Engineer: The target is the Tfp pilus assembly protein PilF from Povalibacter. Its site is a mostly helical surface mixing hydrophobic and charged side chains.

The target sequence: MLLLSALALLASCSSSPNRERVQLMQLARQADLNYQSGKFDVARQQYERLVAANPRFVPGHLRLGALAYRKGDVSSARERFEIATRLDPRNEQAKYNLAMLHLNEASRLLNDYAKLTAKATHRQDVLVLLSHLKEFGEK

The starting minibinder, 78 residues long: MFFLWAMDDDDDDDVDAIFDVFVEFLEYKENSPNVSDATRRRIARQRRAASSSSSSSSSRRSFLEANEDFFESLLLSN

This is the structural model for those sequences.
């Protein structure tokens, strides 16, 4: 199995458009495997190559956004999810990822608000909302 | 439309190579623990359809065209 995959890559040494496309499909499979296996640095490099080869590759932008978010780089994650949404406005995963990113940012601000004073006008409603968001995120 | 997929002007050898890689990808995802049972059943259906489509490059081209959205959805699934 590994030998067949290696031979296919070696046989595709030329830069013909079809061989490049086959190599990129195989790279996408490898990136998916590494991502699912938690090998995030390798997966990130592979997705960067895929998106460099085609900036319209929506799964690449979504995975790169997710990887940036895991590292706390919210601005890079937002940019990637927004690119994915522009390329495919009906993409459910892109919309969900953007929504969750915004919700986490809003939750952080609401937490800060609740800490400003014990008598803040909206404090009780904010604490109730935060508890519901925490339970949603734990599921 | 996406660069990872078969194009109308691909020759038969190109279509065959893309078809083979897609079938290998379906086998990979079918065996992945990260796909739902519903997705796994759909993969099994498409693998059976791929076997029926393997008789000619025209059949393989039609199969690939019918599965472009499915390929992309599998790359997005977790």
């Amino acid at each position: 199995m590994l030998l067949l995959s290696a031979l296919a890559l070696l046989a595709s040494c030329s830069s013909s458009p079809n061989r490049e496309r086959v190599q990129l499909m195989q790279l996408a499979r490898q990136a998916d495997l590494n991502y699912q296996s938690g090998k995030f640095d390798v997966a990130r490099q592979q997705y960067e190559r895929l998106v460099a080869a085609n900036p319209r590759f929506v799964p690449g932008h979504l995975r790169l956004g997710a990887l940036a978010y895991r590292k706390g780089d919210v601005s890079s994650a937002r940019e990637r999810f927004e690119i994915a949404t522009r390329l495919d406005p009906r993409n459910e995963q892109a919309k969900y990822n953007l929504a969750m990113l915004h919700l986490n940012e809003a939750s952080r601000l609401l937490n800060d608000y609740a800490k400003l004073t014990a008598k803040a006008t909206h404090r009780q409603d904010v604490l109730v909302l935060l508890s519901h968001l925490k339970e949603f995120g734990e599921k | 439309m996406f660069f990872l997929w078969a194009m109308d002007d691909d020759d038969d050898d190109d279509v065959d190579a893309i078809f083979d890689v897609f079938v290998e990808f379906l086998e990979y995802k079918e065996n992945s623990p990260n796909v739902s049972d519903a997705t796994r059943r759909r993969i099994a259906r498409q693998r059976r359809a791929a076997s029926s489509s393997s008789s000619s490059s025209s059949s393989r081209r039609s199969f690939l065209e019918a599965n472009e959205d499915f390929f992309e959805s599998l790359l997005l699934s977790n």

How do they meet?

Analyst: All structures and outcomes here are computed, with effects on binding inferred from modelled complexes rather than measured. Binder helices 1, 2 and 4 converge on target Met25. Helix 2 also runs past target Arg29 and Asp32, while helix 4 covers target Pro59.

Engineer: With the start as the template, what does Y28D+Q46I do?

Analyst: Binder Tyr28 lies against target Arg29, Asp32 and Leu33, hydrogen-bonding to Asp32 and the Leu33 backbone; binder Gln46 has no stable contact. The pair is predicted to be harmful. Asp28 forms a salt bridge with Arg29 and still touches Leu33, while Ile46 stays unengaged. The bridge may not repay the lost hydrogen bonds, though neither substitution is isolated.

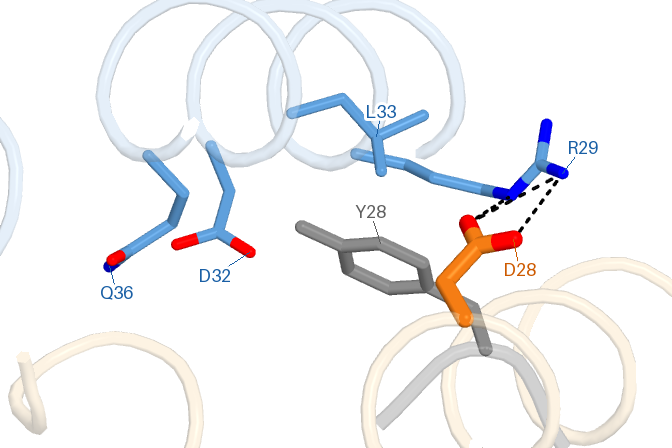
Y28D, with the old side chain gray, the new one orange, and target Arg29, Asp32, Leu33 and Gln36 blue. Dashes in these pictures mark polar contacts in a single prediction; only those that persist from model to model count as bonds in the text.

Engineer: And L4K+E72D?

Analyst: Binder Leu4 rests on target Met25, and binder Glu72 on target Pro59, near the like-charged Asp88. This design is predicted to be strongly deleterious. Lys4 only grazes target Arg21, and Asp72 hardly reaches Pro59, suggesting lost packing at both places.

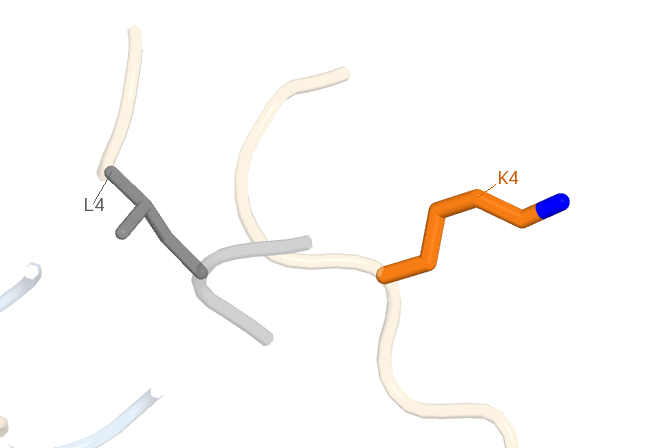
L4K, with the old binder laid onto the new pose.

Engineer: What about L4V+N34T?

Analyst: Besides Leu4, this replaces binder Asn34, a loop residue hydrogen-bonded to target Gln36. It is predicted to be very harmful. Val4 and Thr34 merely brush target Arg21 and Gln36, respectively; these shorter, branched side chains probably lack reach.

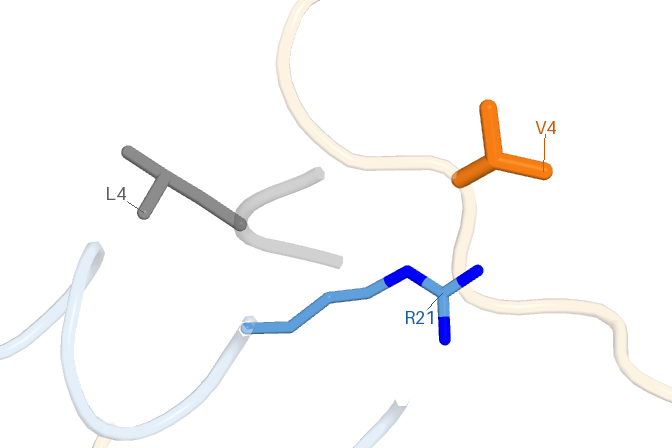
L4V near target Arg21, with the old binder laid onto the new pose.

Engineer: How does D14S+E72G fare?

Analyst: Binder Asp14, in helix 2, hydrogen-bonds to target Asn18, and Glu72 meets target Pro59. Replacing both is predicted to be highly deleterious. No reliable pose emerges, so contacts cannot explain it, although glycine may loosen helix 4.

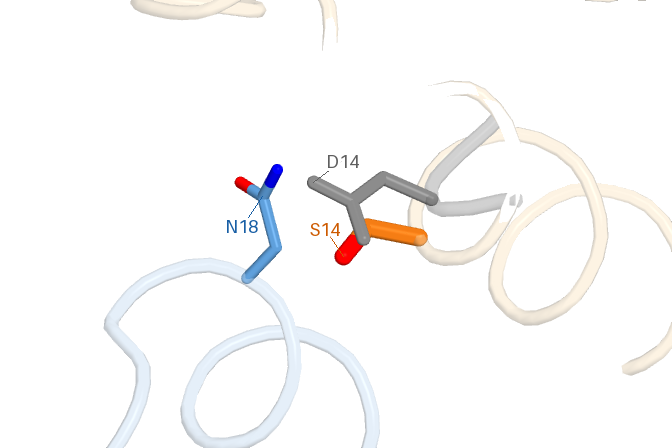
D14S beside target Asn18.

Engineer: And D10Y+E72A?

Analyst: Binder loop residue Asp10 forms a salt bridge with target Arg21. Changing it along with Glu72 is predicted to be severely harmful. The binder's placement becomes uncertain, and the two effects cannot be separated.

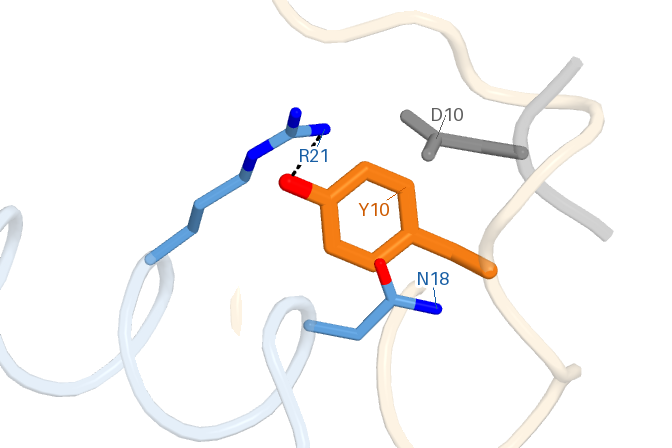
D10Y near target Asn18 and Arg21.

Engineer: What happens with M7L+L76A?

Analyst: Binder Met7, in helix 1, skims target Arg21, while Leu76, in helix 4, sits against target Pro59 and Leu62. The combination is predicted to be strongly deleterious. There is no dependable pose, but alanine plausibly covers too little of that hydrophobic patch.

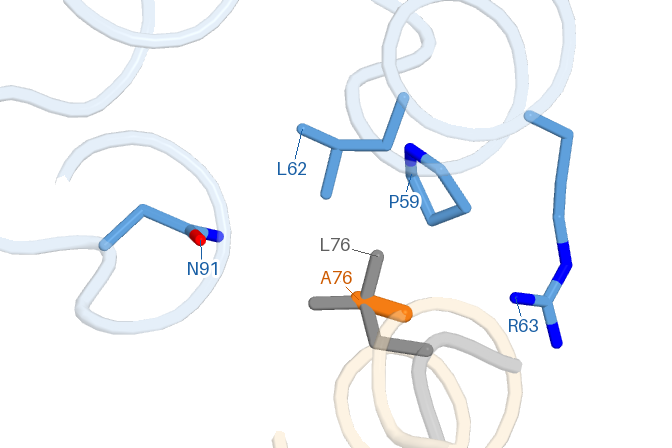
L76A with target Pro59, Leu62, Arg63 and Asn91.

Engineer: What does E72Y do alone?

Analyst: It replaces the binder glutamate touching target Pro59 near Asp88, and is predicted to be harmful. Tyr72 lies against target Phe57 and Pro59 without the like-charge pairing, so the contacts do not explain the loss.

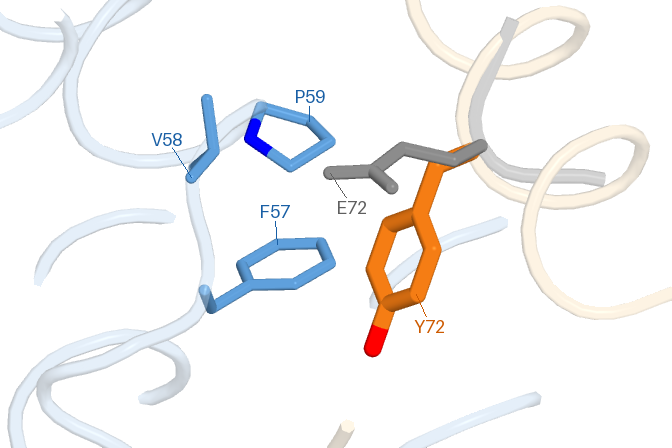
E72Y with target Phe57, Val58 and Pro59.

Engineer: And V21W+S77K?

Analyst: Binder Val21, in helix 2, nestles against target Met25 and Gln26; Ser77, in the tail, has a backbone hydrogen bond with target Arg63. This design is predicted to be very harmful. Its pose is unresolved, perhaps because tryptophan is too bulky for valine's space.

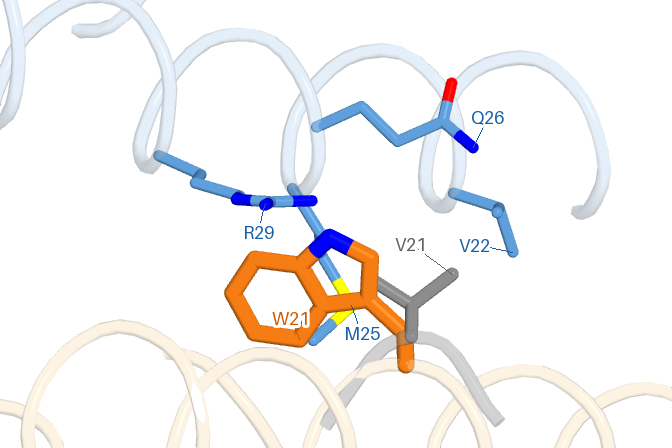
V21W among target Val22, Met25, Gln26 and Arg29.

Engineer: How about W5Q+I18Q?

Analyst: Binder Trp5 and Ile18 contact target Met25 from helices 1 and 2. Together the substitutions are predicted to be deleterious. Gln18 still touches Met25, but Gln5 has no lasting partner. Polar amides probably suit methionine less well than hydrophobic groups do.

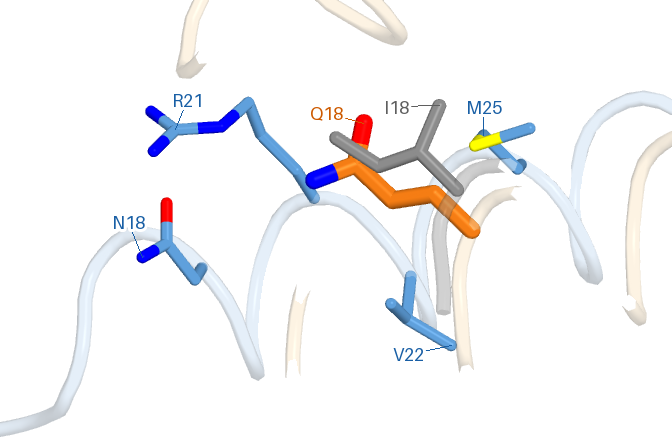
I18Q with target Asn18, Arg21, Val22 and Met25.

Engineer: What about A6L+Y28D?

Analyst: Binder Ala6, in helix 1, has no stable contact, while Tyr28 meets target Arg29, Asp32 and Leu33. The pair is predicted to be beneficial and becomes the template. Leu6 reaches target Arg21 and Met25, and Asp28 pairs with Arg29. Binder Trp5 gains target Leu24 and Asn54, although binder Asp10 loses its salt bridge. Since Y28D also appears in a losing design, leucine's added packing is the likelier cause, but no design isolates it.

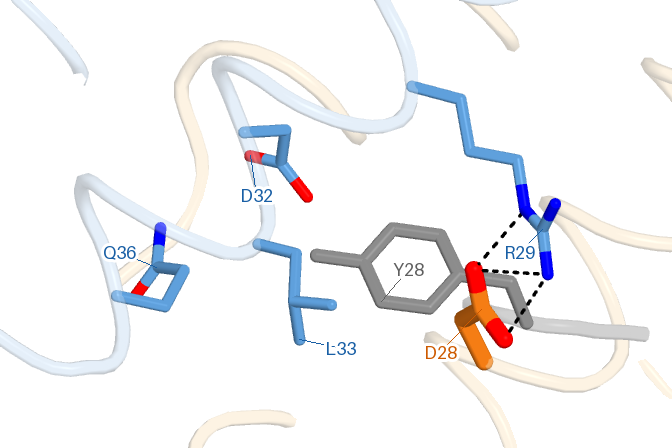
Y28D with target Arg29, Asp32, Leu33 and Gln36.

Engineer: On that template, what does E72D do?

Analyst: Here binder Glu72 touches target Pro59 and also hydrogen-bonds to target Asn91. Shortening it is predicted to be strongly harmful. Asp72 holds no steady contact, the pose shifts, and binder Trp5 loses its new partners. With charge unchanged, reach seems to matter, though the tyrosine result suggests length alone is insufficient.

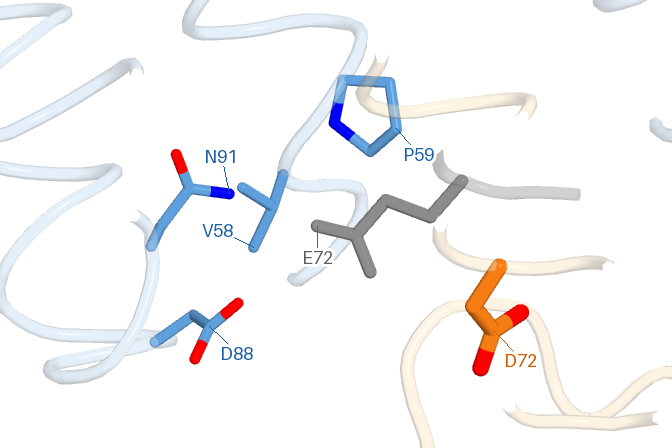
E72D with target Val58, Pro59, Asp88 and Asn91.

Engineer: And F3L?

Analyst: In this template, binder Phe3 in helix 1 leans on target Met25. The substitution is predicted to be helpful and is carried forward. Leu3 touches the same residue, so the contacts offer no explanation; leucine may simply fit better.

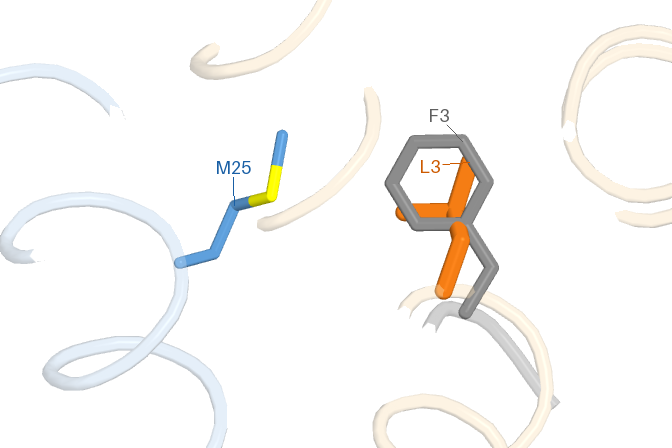
F3L beside target Met25.

Engineer: How does F71L+L76Y fare?

Analyst: From helix 4, binder Phe71 contacts target Met25, and Leu76 contacts target Pro59 and Leu62. Changing both is predicted to be severely deleterious. No trustworthy pose remains. All four side chains are largely hydrophobic, so shape may matter here.

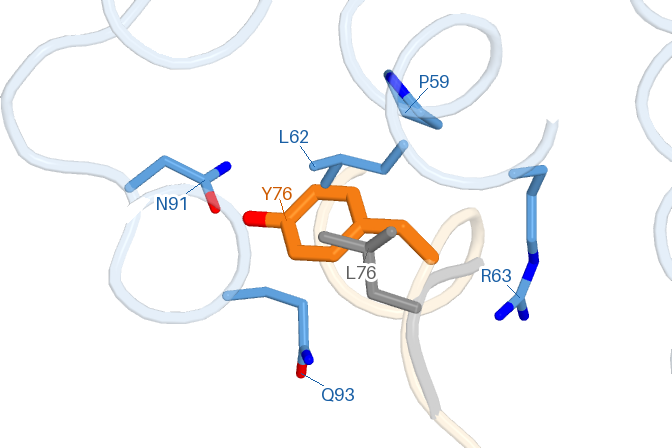
L76Y with target Pro59, Leu62, Arg63, Asn91 and Gln93.

Engineer: What about D10L+D14S?

Analyst: Binder Asp10 now lacks a steady partner, while Asp14 hydrogen-bonds to target Asn18 and touches target Val22. This design is predicted to be beneficial and becomes the template. Leu10 lies along target Asn18 and Arg21, and Ser14 still touches Asn18. Binder Asp11 gains a backbone hydrogen bond with Asn18, and Leu6 reaches target Leu24. Trading two charges for packing may let the loop settle closer, though neither substitution can take sole credit.

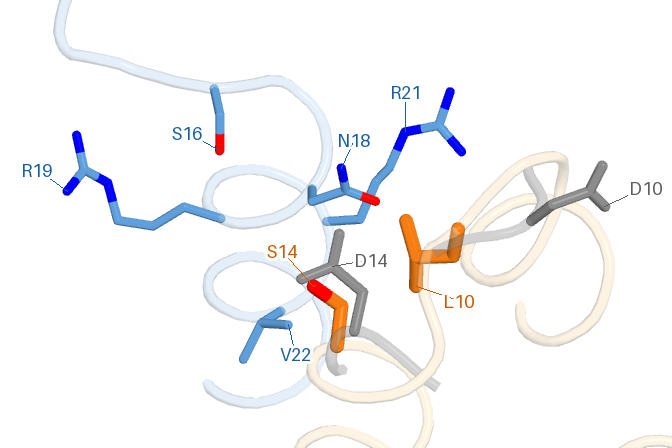
D10L+D14S with target Ser16, Asn18, Arg19, Arg21 and Val22.

Engineer: And W5Q by itself?

Analyst: Binder Trp5 now spans target Arg21, Leu24 and Asn54, with a backbone hydrogen bond to Arg21. Its replacement is predicted to be highly harmful. The binder cannot be placed confidently; glutamine probably cannot supply the ring's broad surface.

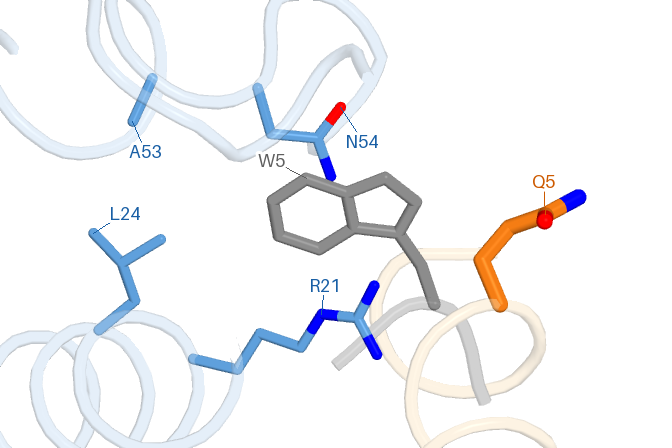
W5Q with target Arg21, Leu24, Ala53 and Asn54.

Engineer: What does A17E do?

Analyst: Binder Ala17, in helix 2, touches target Val22. The change is predicted to be neutral, and the template keeps alanine. Glu17 makes the same contact, suggesting room for a longer side chain but little to gain from it.

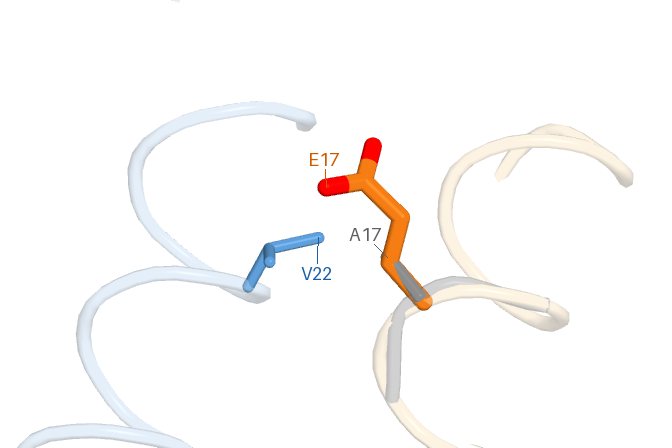
A17E beside target Val22.

Engineer: Which design is best overall?

Analyst: The one carrying F3L+A6L+D10L+D14S+Y28D. It is predicted to be far better than the start, with a confidently modelled interface.

Its sequence: MFLLWLMDDLDDDSVDAIFDVFVEFLEDKENSPNVSDATRRRIARQRRAASSSSSSSSSRRSFLEANEDFFESLLLSN

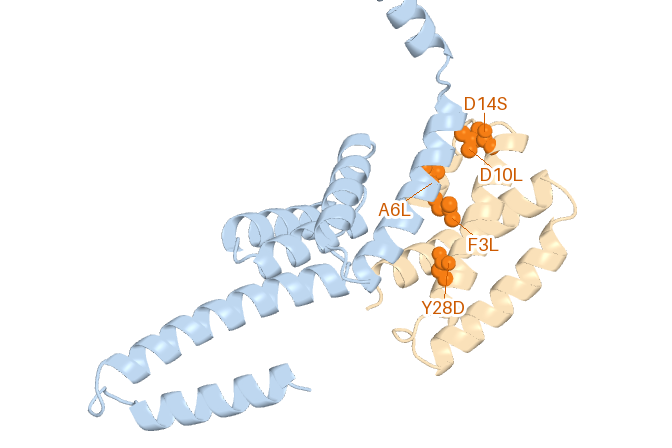
The final complex, with the target pale blue, the binder pale orange and side chains that differ from the start as orange spheres.

Engineer: What does this target want from a binder?

Analyst: The predictions favor a hydrophobic enclosure around target Met25, made by binder Leu3, Leu6, Ile18, Val21, Phe22 and Phe71. Beside it, they favor binder Trp5 across target Arg21, Leu24 and Asn54, and the uncharged pair Leu10 and Ser14 near target Asn18.

In the favored model, helix 2 supplies complementary charges: binder Glu24 and Asp28 pair with target Arg29, and binder Lys29 with target Asp32. Binder Asn34 hydrogen-bonds to target Gln36, while binder Glu72, Leu75 and Leu76 cover target Pro59.

The clearest things to avoid are glutamine at binder position 5 and aspartate or tyrosine at 72, where glutamate is preferred despite the nearby like charge. Paired substitutions also argue, less directly, against lysine or valine at 4, great bulk at 21, and shrinking or enlarging Leu76.